# Tuning a nanobody against a GIY-YIG nuclease family protein

The target is a GIY-YIG nuclease family protein from Alphaproteobacteria.

Target sequence: MNTIDRKAAISAYKERKAPTGIYLIRFAPTGQAWVGRAGDLDKIQNRIWFTLQHGSHVNKSLQAAWNSNRAEDFALERLEEIDKELTGYLRDRTLKDRLIHWAFELGAETV

Starting nanobody, numbered sequentially along the chain: QWQLVESGGGLVQAGGSLRLSCTASGFSSSIYAGGWYRQTAGNEREWVAFIGSGDDTYYADSVKGRFTISRDNAKNTVYLQMNSLKPEDTAVYYCAAVSPDDLRGYIYWGQGTPVTVSS

Predicted starting complex, target first:
């Protein structure tokens, strides 16, 4: 790979869009579920786990479940990645709509 | 303050039809999204149908082709048209909706309307 090809590869990597979409948190012992949206599904689990470990998550039911149970009983799953070509208003509207759809289909609380 | 009231349930013969209605009150404008669930005794609530903010519709496999969800924003009402009813459709039907006022997308529930399909 020559210098021009390497610069092109680095530039393409930097322009790569984050996987945006909808995630599910499930508490395995009861099946209790929460759904949320993320701008970057690759980073969301670490951010949520860190927040829960420090007692600062804004969703009271999720934080309460976390505080009373073992972290190993919780899992995060990716439910849906939205079209990477969506930007701005259309992206945000699509995320809200897909979040609500999954909350209805799964009977889950939104976070 | 926010209320969902279901109506239209009752007893119907297999193969018959019913139309359920769910009217929202206390919301600042028309519902953002709505849906129907059903529950038989001793079982968890089962999702039936959903209508999104753009009027896109989704159905559980067990009701596709027989049930149609719709809404009338002027009446702030969500409908479930149930055709070709089977005894397996017997349940208490619950309306659910998301208020345009709730930034978190909290789902509000009705009290339920019973539907019985006799064979």
């Amino acid at each position: 790979m020559n210098t021009i090809d390497r610069k092109a590869a680095i530039s393409a990597y930097k322009e790569r869009k984050a996987p945006t979409g909808i995630y599910l948190i499930r508490f395995a012992p009861t099946g209790q579920a929460w759904v949320g949206r993320a701008g970057d599904l690759d980073k969301i689990q670490n951010r949520i786990w860190f927040t829960l470990q420090h007692g600062s998550h804004v969703n009271k039911s999720l934080q309460a479940a976390w505080n009373s149970n073992r972290a190993e009983d919780f899992a995060l799953e990716r439910l849906e990645e939205i079209d990477k070509e969506l930007t701005g208003y259309l992206r945000d509207r699509t995320l809200k709509d897909r979040l609500i759809h999954w909350a209805f289909e799964l009977g889950a609380e939104t976070v | 303050q926010w209320q969902l009231v279901e109506s239209g349930g009752g007893l119907v013969q297999a193969g018959g039809s019913l139309r359920l209605s769910c009217t929202a009150s206390g919301f600042s404008s028309s519902i953002y999204a709505g849906g129907w669930y059903r529950q038989t005794a001793g079982n968890e609530r089962e999702w039936v149908a959903f209508i999104g903010s753009g009027d896109d519709t989704y159905y559980a496999d067990s009701v596709k082709g027989r049930f149609t969800i719709s809404r009338d924003n002027a009446k702030n009402t969500v409908y479930l048209q149930m055709n070709s009813l089977k005894p397996e459709d017997t349940a208490v039907y619950y309306c659910a909706a998301v208020s345009p006022d709730d930034l978190r997308g909290y789902i509000y529930w009705g009290q339920g309307t019973p539907v019985t399909v006799s064979s």

Every structure and every effect on binding described here is a prediction, and none has been measured.

## Mutant 1: F50W

The swap F50W, in the binder's CDR2, is predicted to impair binding severely. F50 lies against the target's helical residues I100, H101 and F104, whereas the tryptophan mutant cannot be placed on the target with any confidence. The larger ring may not fit, although there are no reliable contacts to confirm this. The starting design remains the incumbent.

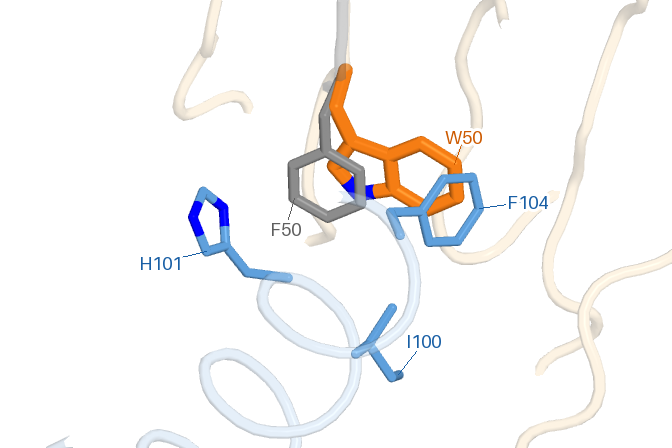
F50W laid onto the earlier design's pose, with the old side chain in gray, the new one in orange and target residues I100, H101 and F104 in blue. These views use one predicted model apiece and draw its polar contacts as dashes; the text counts only contacts that most of the models share.

## Mutant 2: Y58S

Y58S, also in CDR2, is predicted to improve binding. The tyrosine rests on the target's H101, which the much smaller serine only grazes. Losing contact does not explain a gain, though perhaps the bulky ring costs more to accommodate than it gives back. This mutant becomes the incumbent.

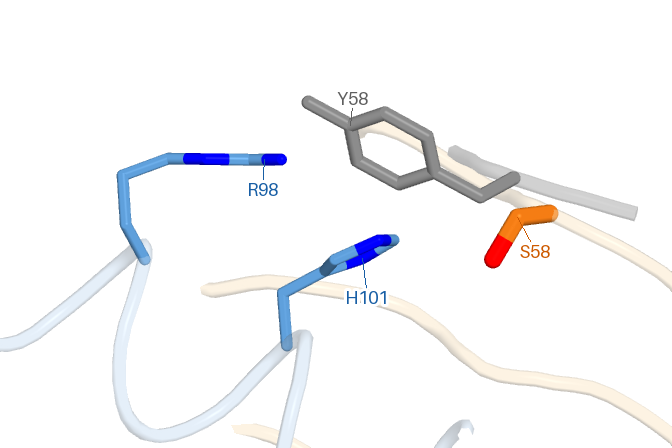
Y58S beside target residues R98 and H101.

## Mutant 3: G105A

Adding a methyl group to CDR3 with G105A is predicted to improve binding. Glycine only brushes the target's I100 and T110, while alanine settles against I100 and forms a backbone hydrogen bond to T110. The methyl plausibly covers some hydrophobic surface and makes the loop less floppy. The incumbent now carries Y58S+G105A.

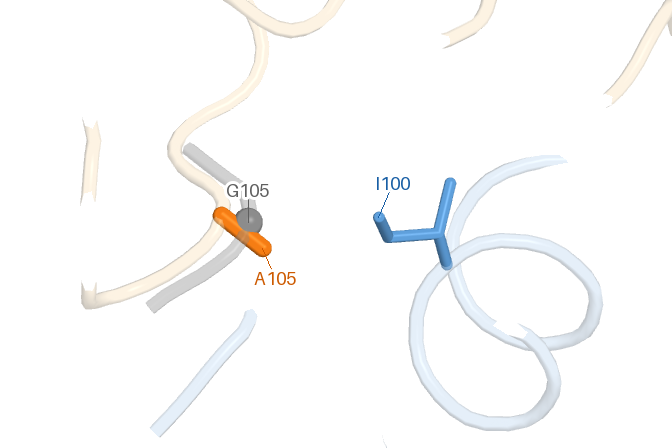
G105A next to the target's I100.

## Mutant 4: A97F+R104L

Together, the CDR3 swaps A97F+R104L are predicted to impair binding. Despite its size, the binder's F97 makes no more than alanine's glancing contact with the target's F104. The new leucine keeps arginine's backbone hydrogen bond to the target's T110, but the binder's A105 loses its own bond to that residue. The loop may have shifted, with either swap a possible cause, and both are dropped.

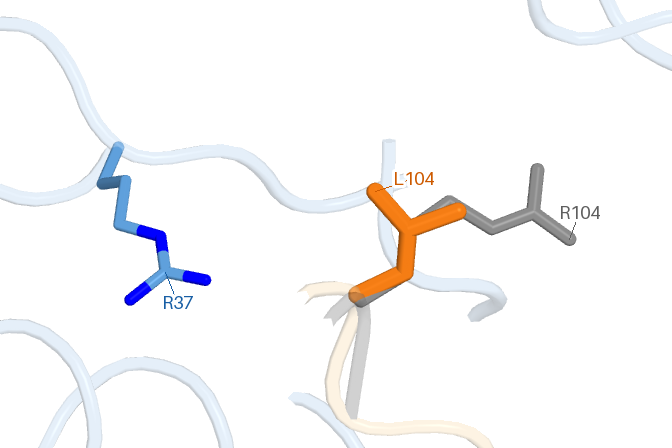
The R104L swap with the target's R37.

## Mutant 5: S99N

S99N, in CDR3, leaves predicted binding about where it was. Neither serine nor asparagine engages the target consistently, so trading one small polar residue for another probably goes unnoticed at the interface. The incumbent keeps S99.

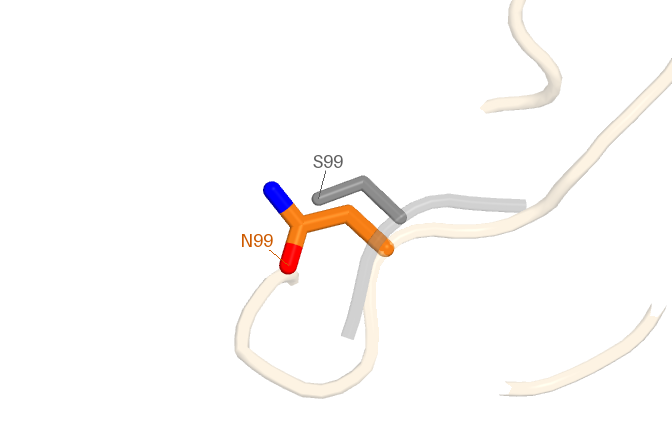
S99N, with no target residue close enough to draw.

## Mutant 6: L103P

With L103P in CDR3, binding is predicted to be essentially unchanged. Leucine and proline both make a backbone hydrogen bond to the target's R37, which suggests that the main chain matters here and can tolerate proline's rigid ring. The incumbent stays as it is.

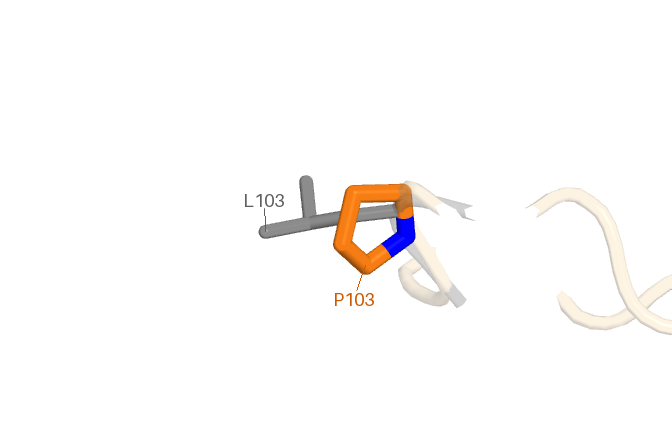
L103P, with no target residue within drawing range.

## Mutant 7: D102G

Removing a CDR3 side chain with D102G is predicted to impair binding. Aspartate and glycine each just skim the target's K96, but in the mutant the binder's R104 loses its backbone hydrogen bond to the target's T110. Glycine may loosen the loop, and it also removes a negative charge near a lysine. D102 stays.

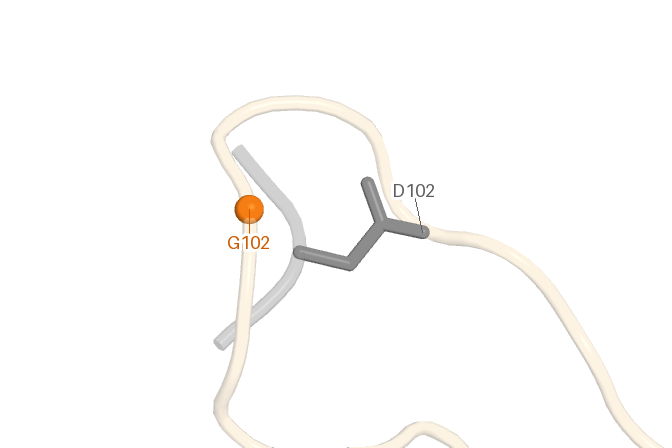
D102G, with no target residue near enough to show.

## Mutant 8: G34Q+F50Y

Pairing swaps in CDR1 and CDR2, G34Q+F50Y is predicted to impair binding sharply. The tyrosine still covers the target's I100, H101 and F104, and the glutamine, like the glycine before it, hardly meets F104. The losses lie elsewhere: binder S53 gives up its hydrogen bond to target D97, and binder L103 its backbone bond to target R37. Added bulk may nudge the partners out of register, but the blame cannot be pinned on one swap. Neither is kept.

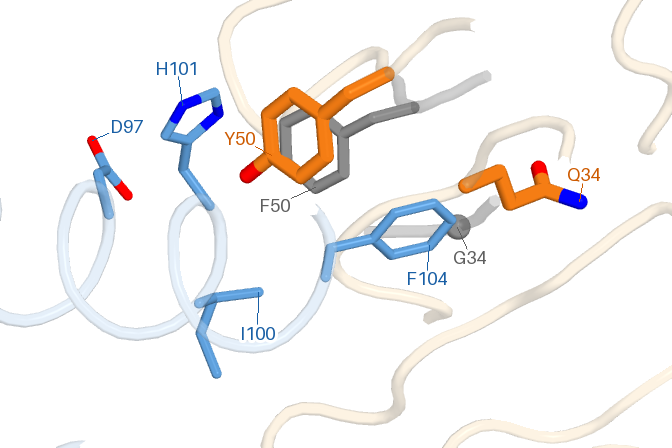
G34Q+F50Y with target residues D97, I100, H101 and F104.

## Mutant 9: R104S

The CDR3 swap R104S has little effect on predicted binding. Serine preserves the backbone hydrogen bond to the target's T110, so arginine's length and charge appear dispensable. That casts some suspicion on A97F in mutant 4, although serine is no direct test of leucine. The incumbent retains R104.

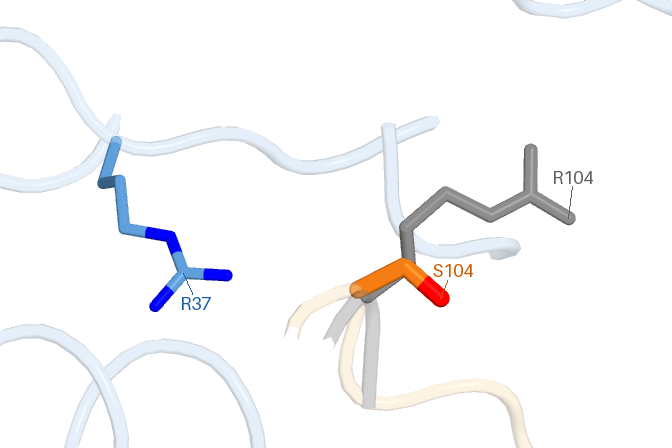
R104S near the target's R37.

## Mutant 10: S53V

S53V, in CDR2, is predicted to impair binding greatly. In the incumbent, serine hydrogen-bonds to the target's R93 and D97. Valine has no hydroxyl and makes only faint contact with them, and the backbone bond from binder A105 to target T110 disappears too. A greasy side chain is probably a poor partner for this charged patch, and S53 stays.

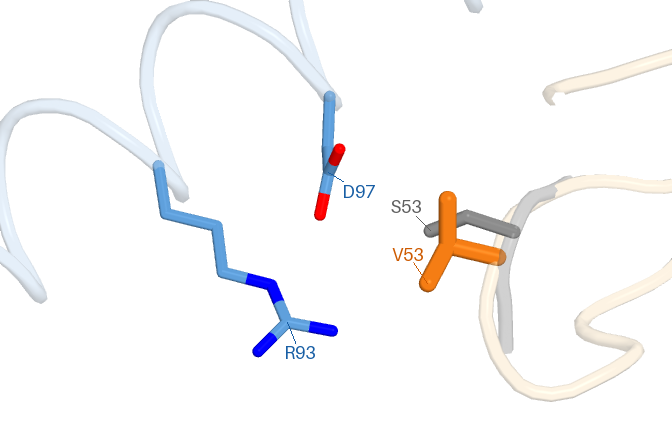
S53V with target residues R93 and D97.

## Mutant 11: V98I

Lengthening a CDR3 side chain by one carbon, V98I is predicted to impair binding severely. Isoleucine sits against the target's I100 and F104 just as valine does, yet the backbone hydrogen bonds from binder L103 to target R37 and from binder A105 to target T110 are lost. Valine seems to fill the space already, so extra volume may push the loop away. The incumbent holds.

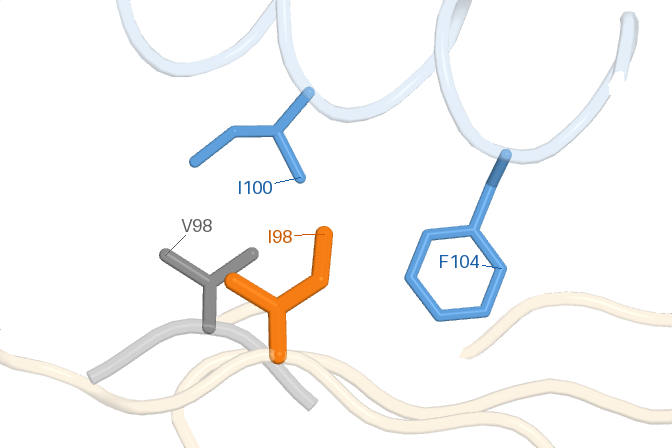
V98I against target residues I100 and F104.

## Mutant 12: A105S

For A105S, in CDR3, the prediction is no appreciable change in binding. Serine still leans on the target's I100 but lacks alanine's backbone hydrogen bond to the target's T110. This hints that contact with I100, or simply being less flexible than glycine, matters more than that bond. The incumbent keeps alanine.

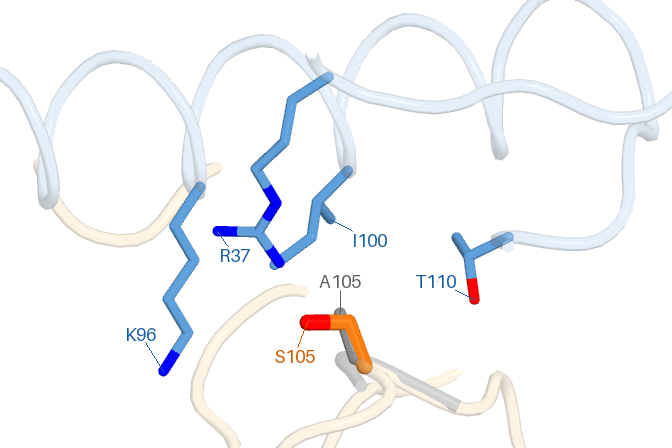
A105S among target residues R37, K96, I100 and T110.

## Mutant 13: S53L

Placing leucine in CDR2 with S53L is predicted to impair binding heavily. Serine's hydrogen bonds to the target's R93 and D97 give way to a marginal contact with R93, and binder A105 loses its backbone bond to target T110. Leucine and valine differ in shape but fare alike, which points to a need for something small and polar. The swap is discarded.

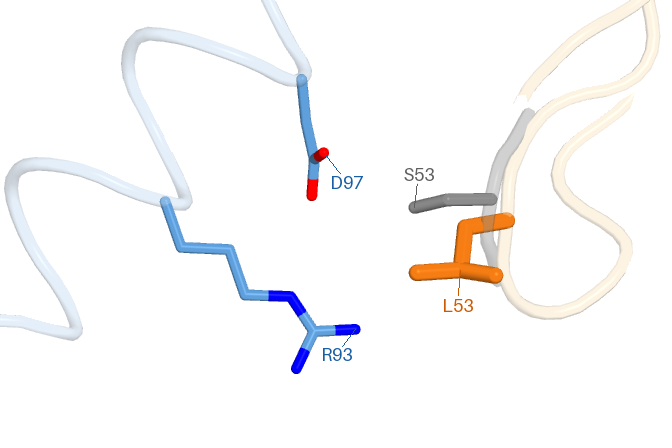
S53L with target residues R93 and D97.

## Mutant 14: S28T+A105G

The combination S28T+A105G is predicted to impair binding. At position 28 in CDR1, neither residue holds a lasting contact with the target. In CDR3, returning to glycine gives up the close fit against the target's I100 and the backbone hydrogen bond to its T110. This reverses mutant 3, making A105G the likely cause, and neither swap is carried forward.

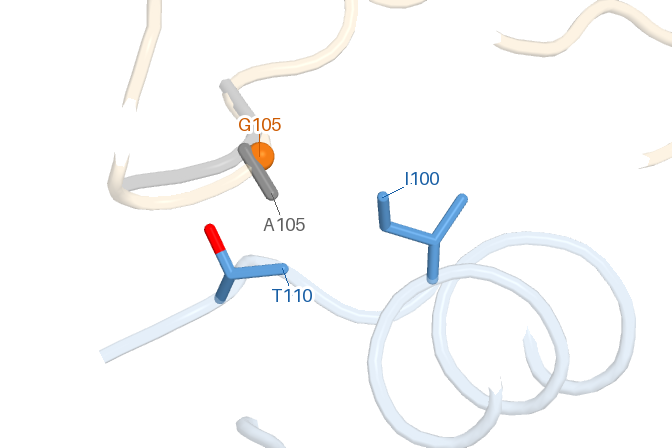
The A105G swap with target residues I100 and T110.

## Mutant 15: I107Q

I107Q, toward the end of CDR3, is predicted to impair binding. Isoleucine nestles against the target's A103 and F104, while polar glutamine finds no stable partner. Along the binder's loop, L103 and R104 lose their backbone hydrogen bonds to the target's R37 and T110, respectively, and A105 comes away from the target's I100. A new contact between binder L103 and target K96 evidently does not compensate. I107 looks like a hydrophobic anchor for the loop, and it stays.

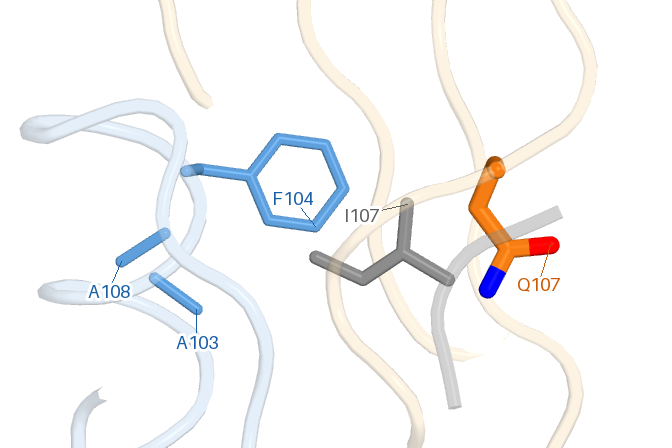
I107Q with target residues A103, F104 and A108.

## Mutant 16: P100E+L103P

In CDR3, P100E+L103P is predicted to improve binding. The binder's P100 only grazes the target's K96, whereas E100 forms a backbone hydrogen bond to it, and P103 keeps the backbone bond to the target's R37. Since L103P alone is neutral, the gain probably comes from P100E, by itself or in concert with the new proline. Glutamate may free the backbone to approach the lysine while offering a complementary charge.

The gain comes even though binder I107 loses contact with target A103 and binder R104 loses its backbone bond to target T110. Losing that bond is therefore unlikely to be the whole explanation for mutant 7. Both swaps join the incumbent.

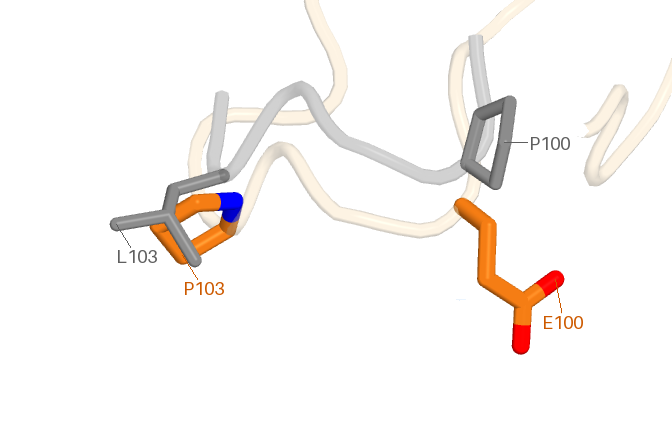
P100E+L103P, with no target residue close enough to draw.

## The resulting design

The best design overall is Y58S+P100E+L103P+G105A. It is predicted to bind far better than the starting nanobody, with moderate confidence in the modelled interface.

Final sequence: QWQLVESGGGLVQAGGSLRLSCTASGFSSSIYAGGWYRQTAGNEREWVAFIGSGDDTSYADSVKGRFTISRDNAKNTVYLQMNSLKPEDTAVYYCAAVSEDDPRAYIYWGQGTPVTVSS

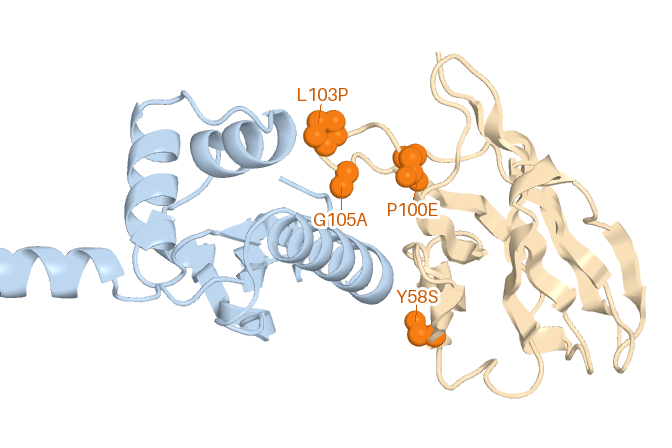
The whole final complex, with the target in pale blue, the binder in pale orange and the side chains of Y58S+P100E+L103P+G105A as orange spheres.

## What this target wants from a binder

The predictions favor a closely fitted hydrophobic cradle around the target's helical I100 and F104. The binder builds it from aromatic Y32, Y37, W47 and F50 and aliphatic A96, V98 and I107, with a small side chain at 105, alanine or serine, adding cover for the target's I100. At binder position 58, serine is preferred to tyrosine.

Beside the cradle, the target's R93 and D97 favor hydrogen-bonding partners, supplied by the binder's Y32 and S53. CDR3 adds backbone hydrogen bonds from E100, P103 and A105 to the target's K96, R37 and T110, respectively. Binder positions 99, 103 and 104 tolerate at least some change of side chain.

The predictions argue against extra bulk at binder positions 50 and 98, hydrophobic residues at 53, a polar residue such as glutamine at 107, and glycine at 102 or 105. They favor keeping the snug hydrophobic core intact and seeking gains around its edges.